# Nanobody edits against a PemK-like protein

The target was a PemK-like protein from Candidatus Wolfebacteria.

Target sequence: MSESAGTNTLGHLTKGNVIFWSGFEFYETGEKKDSLFLILTDVQNNCVLAIRATTKTEYFEKPSKIVKEFLLIQKGEEVVLPRKCVIDLNRIRELSVKKLKESWGKEIKKAGSVSDKTIHAIDKLVNSSKTIRRDWMRWILNSA

Starting nanobody, numbered sequentially along the chain: EVQLVESGGGLVQAGGSLRLSCVASGITVSDALLAWYRQPPGNERDWVATIYGGLTDYADSVKGRFTVSRDNAKNTLYLQMNSLEPEDTATYYCWDVMGNIWGQGTLVTVSS

In silico complex, binder last:
Amino acid sequence: MSESAGTNTLGHLTKGNVIFWSGFEFYETGEKKDSLFLILTDVQNNCVLAIRATTKTEYFEKPSKIVKEFLLIQKGEEVVLPRKCVIDLNRIRELSVKKLKESWGKEIKKAGSVSDKTIHAIDKLVNSSKTIRRDWMRWILNSA
Amino acid sequence: EVQLVESGGGLVQAGGSLRLSCVASGITVSDALLAWYRQPPGNERDWVATIYGGLTDYADSVKGRFTVSRDNAKNTLYLQMNSLEPEDTATYYCWDVMGNIWGQGTLVTVSS
């Protein structure tokens, strides 16, 4: 079991955990929004994979001939995701543990975790994905 | 303006119980994503529990001993702490997650 000093951040960077990121800055626009990120992996090579939960769900609910790889989470399905939201498998981000540690306890804090049901649903989508990098698929699926 | 005020902390013997309260104003506790955190002396704040929509989630170190509940009529969040251990000694905070508002904290000391 990890020590709380020095290793607390690593204990919170495990698959299924959800972190709150105050003032997360969107690369494209420079806009900042308080955001919830789902951690998809354990730490490897000083990084984790994560996805921001988006409440802008209309695009994903519209009929489309384009294959979309996502999980829709309804209000009330997850304690830590209070609004209807989408986990978009086309928006996976690689996050540096160094950067996360610098902000931990300040802008970034653990908010909770998702259920095993949600983890299994994500794993199923990852396993059948045609768009996720193969090394990322292995990393996600091999994380507990 | 959102305010959270914790109370109910104090000195308790190991094996004992204590109930903490977090009274909210400016938000409705039944509609908010709320969490309990604690900060042991000399350590960083650490997650204890989260509640929303009738569902709860707990840190492994407190599962089975701590229970989060709320009283909607009093707009108050509770943390019932049973089977307390010296390692539970900390300042306890409630947190409105999406509003990013913290209470001032209440100190719990568990003596051996």

All structures and binding outcomes here were computed predictions, not measurements.

## CDR2 and its neighbours

The first step, Leu55Asp in the binder's CDR2, came out far behind the starting design in the prediction. Both side chains packed against target Val79, so lost contact did not explain the drop. A negative charge may have been unwelcome so close to target Glu78. The starting design remained the template for further edits.

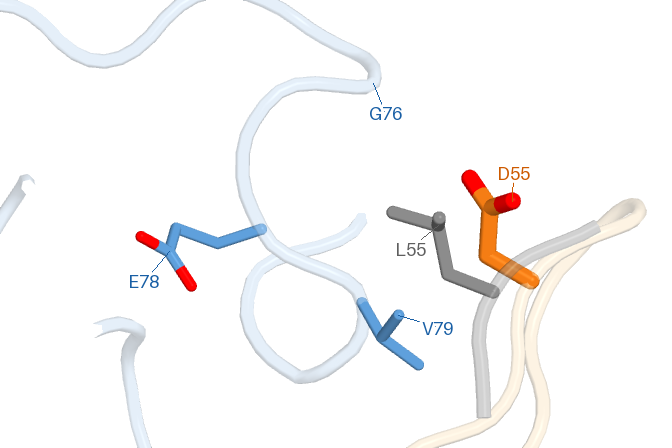
Leu55Asp near target Gly76, Glu78 and Val79, with the old side chain gray, the new one orange and target residues blue. Throughout, dashed lines are the polar contacts of just the one model drawn; the text counts only contacts that most of the models share.

Step 2 combined Tyr52Phe, Leu55Phe and Asp57Gly, and fell far behind. The variant could not be placed reliably on the target. In the template, binder Tyr52 lay against target Val79 and Pro82 and hydrogen-bonded to the Pro82 backbone, while Asp57 hydrogen-bonded to both backbone and side chain of target Ser113. Glycine could not supply those bonds, but no single edit could be blamed.

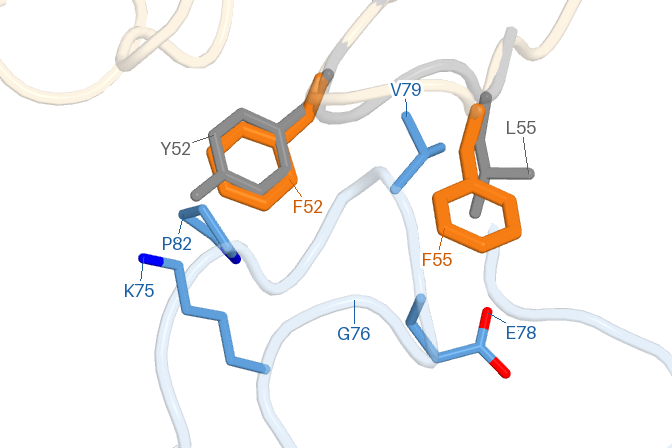
Tyr52Phe and Leu55Phe near target Lys75, Glu78, Val79 and Pro82.

With Leu55Asn, Asp57Glu and Val97Gln, step 3 also trailed by a wide margin, and its binding position was uncertain. Polar amides replaced the binder's greasy contacts with target Val79 and Phe20, and the acid facing Ser113 grew longer. Any of these changes could have spoiled the fit.

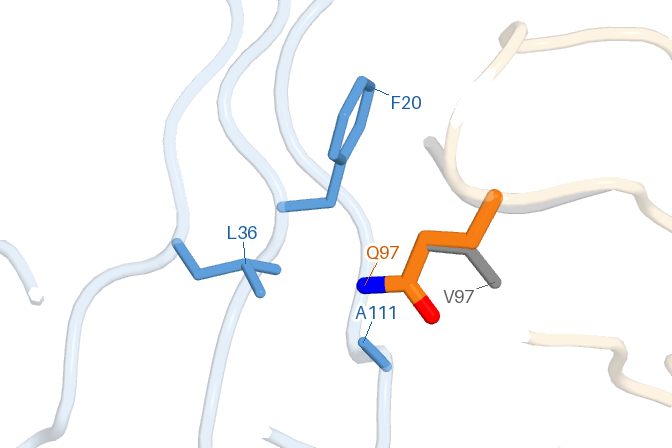
Val97Gln, laid onto the template's pose, near target Phe20, Leu36 and Ala111.

Leu33Tyr, Tyr52Trp and Asn100Ala put step 4 far behind, with no dependable complex predicted. Binder Leu33 had nestled against target Val80 and Pro82, so larger rings at 33 and 52 may have crowded that patch. Alanine also removed the amide through which binder Asn100, resting on target Phe20, had bonded to Ser22.

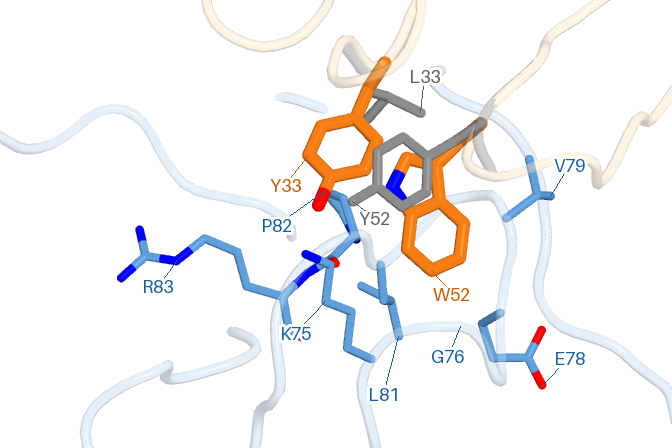
Tyr52Trp and Leu33Tyr, laid onto the template's pose, near target Val79, Leu81, Pro82 and Arg83.

## CDR3 and the target's strands

Step 5, Trp95Leu, came out far behind the template, still the starting design. Binder Trp95 had packed against target Phe20 and Lys109, and without it the prediction found no convincing arrangement. Leucine probably lacked the broad, flat surface needed to cover both an aromatic ring and a lysine's hydrocarbon stem.

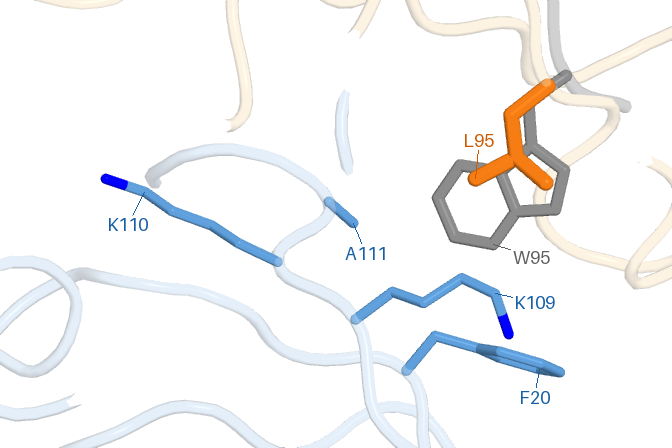
Trp95Leu near target Phe20, Lys109, Lys110 and Ala111.

## The loops around target Lys75 and Arg83

Thr28Asp, in CDR1, brought step 6 out ahead and became the template. Neither residue at 28 held a steady contact with the target. Elsewhere, binder Asp31 gained a salt bridge to target Lys75 and Tyr52 began packing against that lysine, while Asn100 lost its bond to Ser22. The benefit seemed indirect, perhaps from a shifted loop or added negative charge near a basic patch.

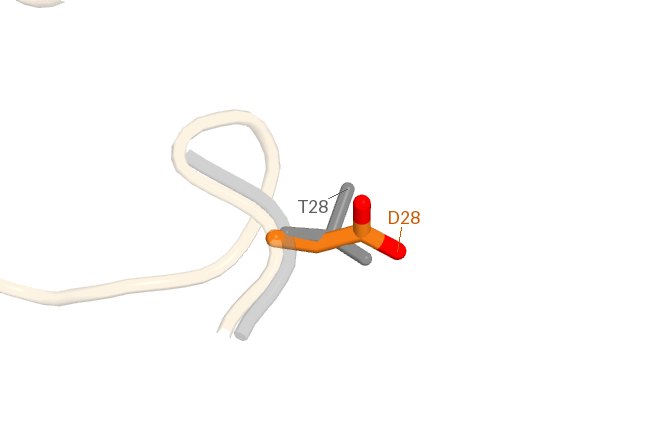
Thr28Asp, with no target residue close enough to be drawn.

Step 7 tried Tyr52Phe alone, and it moved ahead in the prediction. Both rings packed against target Lys75, Val79 and Pro82, so the contacts did not explain the gain. The hydroxyl was apparently dispensable on this largely nonpolar surface. The edit was carried forward, a reminder that a combination like step 2 says little about each member.

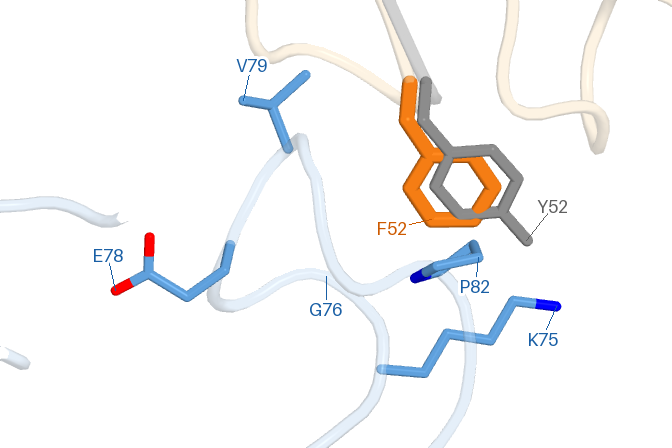
Tyr52Phe near target Lys75, Val79 and Pro82.

Ile51Val left step 8 behind the template and was dropped. Either side chain only grazed target Val79, yet binder Asp46 lost its hydrogen bond to target His12, and Leu55 lost the packing it had by then on Glu78. Removing one carbon may have altered how CDR2 was supported.

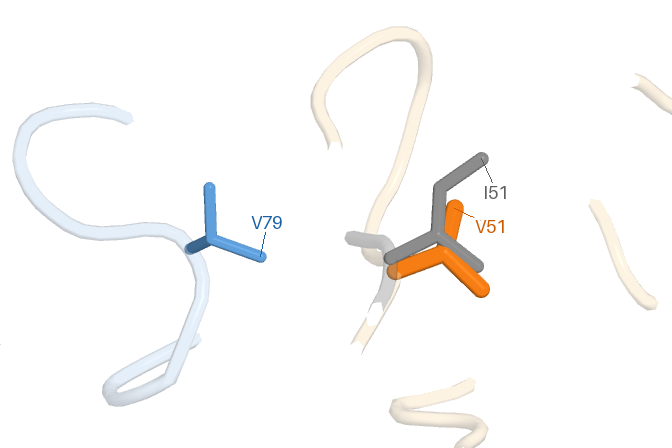
Ile51Val near target Val79.

Together, Gly54Asp, Leu55Lys and Met98Glu came out ahead in step 9, and all three entered the template. In CDR3, Glu98 traded methionine's packing on target Phe20 and Leu36 for a salt bridge to Arg83, and binder Asp31 gained a backbone hydrogen bond to the same arginine. Lys55 kept the Val79 contact but not the one with Glu78, while Asp54 made no lasting contact. The new charge pair was a plausible contributor, though no variant isolated it.

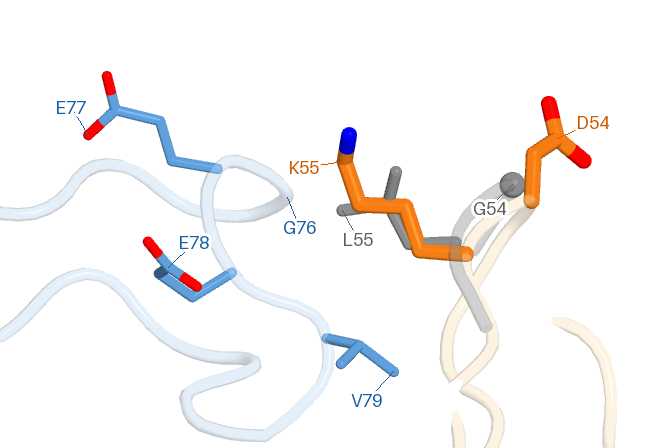
Leu55Lys and Gly54Asp near target Gly76, Glu77, Glu78 and Val79.

In step 10, Asp31Trp fell far behind. The template's Asp31 formed salt bridges with both target Lys75 and Arg83, whereas tryptophan kept only the backbone bond to Arg83. Binder Phe52 also lost Lys75. New contacts, from binder Thr50 to Val79 and from Lys55 to the Gly76 backbone, did not compensate.

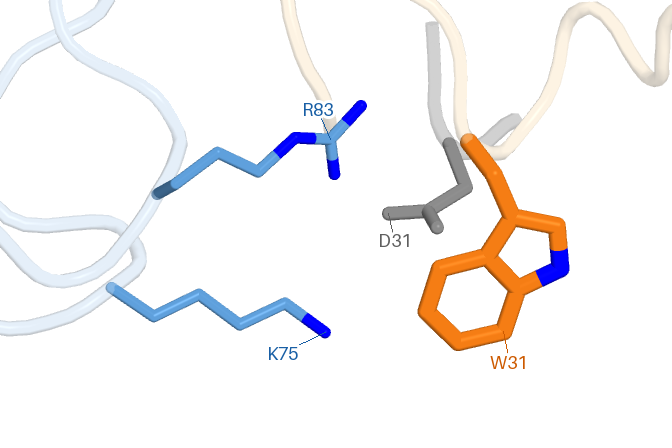
Asp31Trp near target Lys75 and Arg83.

Step 11, Asp31Pro, likewise landed far behind. Proline made no steady target contact, giving up both salt bridges and the backbone bond, and Phe52 again parted from Lys75. The acid may have held that lysine where the ring could pack against it.

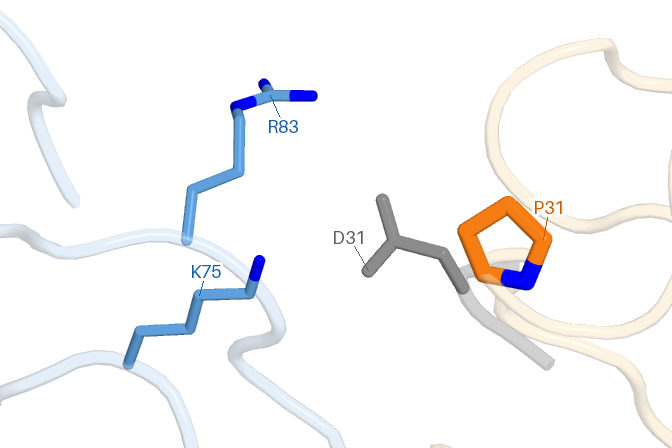
Asp31Pro near target Lys75 and Arg83.

## Across the binding face

Ala32Val, Thr50Gly and Asp57Tyr sent step 12 far behind, without a trustworthy pose. Binder Ala32 had only brushed target Arg83, but Thr50 had hydrogen-bonded to the Ala111 backbone and Asp57 to Ser113. Disturbing two anchors on one strand was a likely cause, although the edits could not be separated.

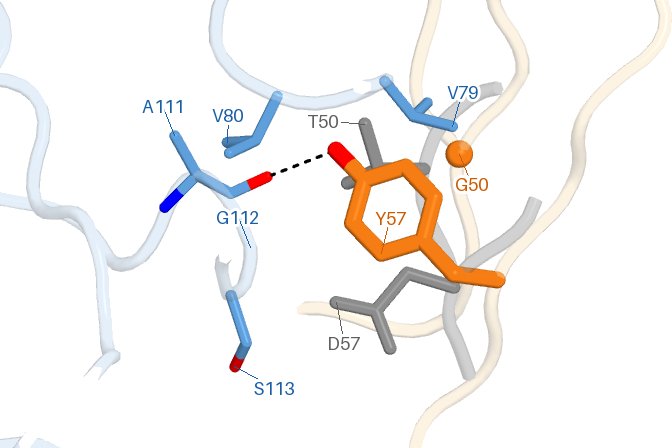
Asp57Tyr and Thr50Gly near target Val79, Ala111, Gly112 and Ser113.

Phe52Lys, step 13, came out far behind as well. The ring had covered target Lys75, Val79 and Pro82, and the lysine variant had no well-defined placement. A flexible chain probably covered that surface poorly, and it brought positive charge close to target Lys75 and Arg83.

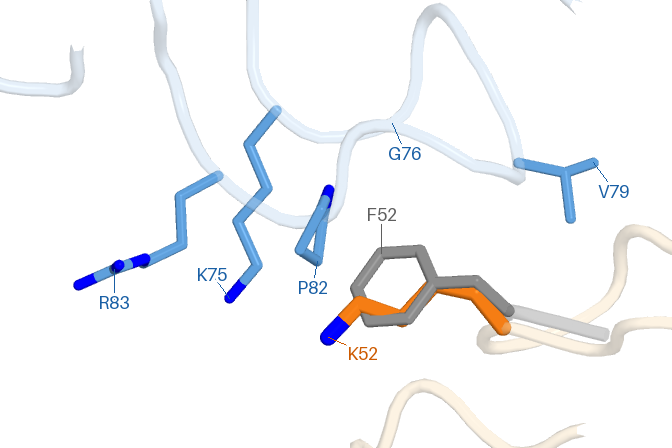
Phe52Lys near target Lys75, Val79, Pro82 and Arg83.

For step 14, Ala32Glu, Thr56Glu and Trp95Tyr, the prediction was again far behind, and the complex was uncertain. Binder positions 32 and 56 had made only glancing contact with target Arg83 and Val79, respectively. Tyrosine offered Phe20 and Lys109 a smaller ring, echoing step 5, but the added acids could also have been responsible.

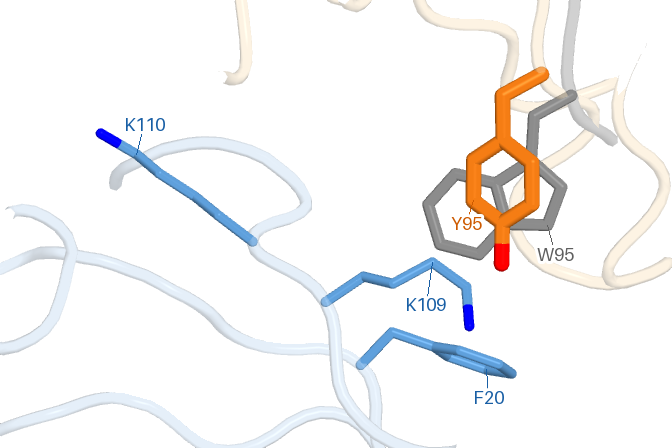
Trp95Tyr near target Phe20, Lys109 and Lys110.

Thr50Asp put step 15 far behind, with no reliable fit. Threonine's hydroxyl can donate a hydrogen bond, as it may have done to the target Ala111 backbone. Aspartate normally cannot, and burying its charge there would likely be costly.

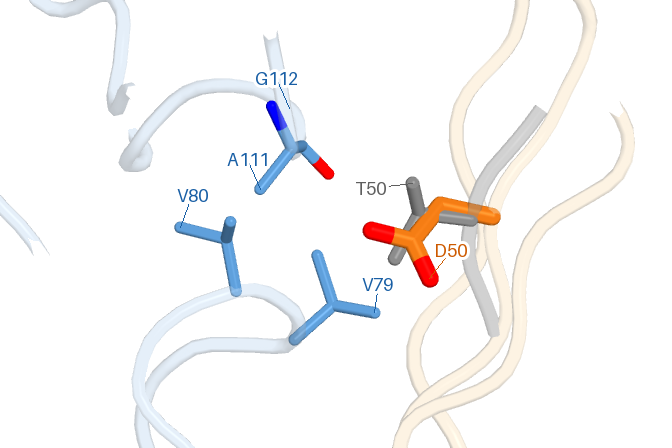
Thr50Asp, laid onto the template's pose, near target Val79, Val80, Ala111 and Gly112.

Step 16, Asp31Ser, trailed the template by a long way. Serine held neither target Lys75 nor Arg83, and binder Phe52 lost Lys75, though Lys55 gained a bond to the Gly76 backbone. Bulky, rigid and small polar replacements had all fallen behind, pointing to charge as what mattered at 31.

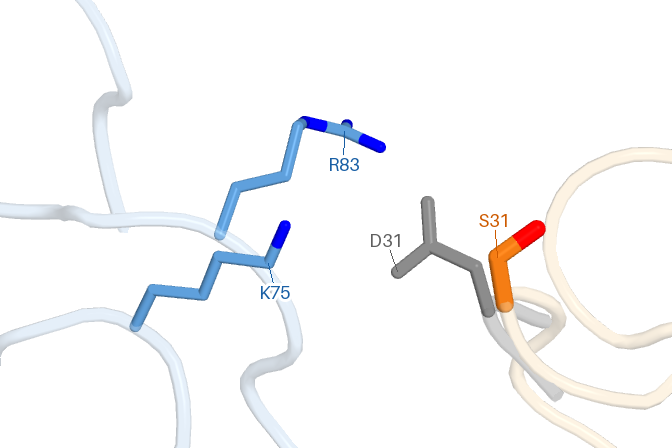
Asp31Ser near target Lys75 and Arg83.

## The whole interface

The best design came from step 9 and carried Thr28Asp, Tyr52Phe, Gly54Asp, Leu55Lys and Met98Glu. It came out far ahead of the start, with a confidently predicted interface.

Final sequence: EVQLVESGGGLVQAGGSLRLSCVASGIDVSDALLAWYRQPPGNERDWVATIFGDKTDYADSVKGRFTVSRDNAKNTLYLQMNSLEPEDTATYYCWDVEGNIWGQGTLVTVSS

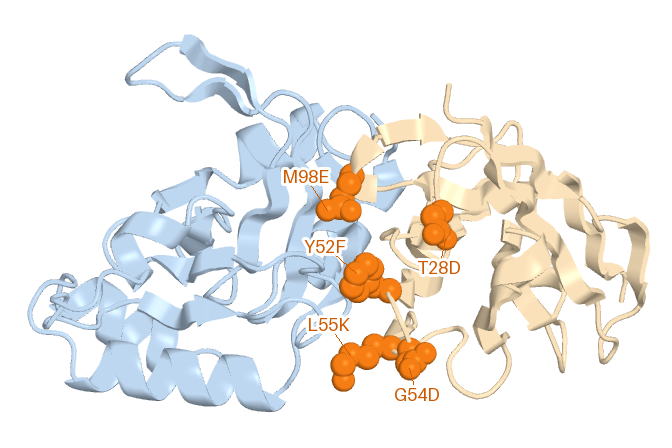
The final complex, with the target pale blue, the binder pale orange and side chains that differ from the start as orange spheres.

The predictions favored acids facing target Lys75 and Arg83, above all binder Asp31, joined by Glu98. Asp28 helped without steady contact. Nonpolar packing came from binder Leu33 on target Val80 and Pro82, and from position 52, where phenylalanine was preferred. Binder Trp95 covered target Phe20 and Lys109, assisted by Val97 and Asn100 on the former and Trp102 on the latter.

Along the target strand from Lys110 to Ser113, the favored design kept hydrogen bonds from binder Tyr37, Thr50 and Asp57 and packing from Trp47, while Asp46 bonded to target His12. Of these, only Thr50 was tested alone.

The predictions argued against removing the charge at binder position 31, placing aspartate at 50 or 55, or replacing the rings at 52 and 95 with lysine and leucine. They also favored keeping Ile51, which mattered despite hardly meeting the target.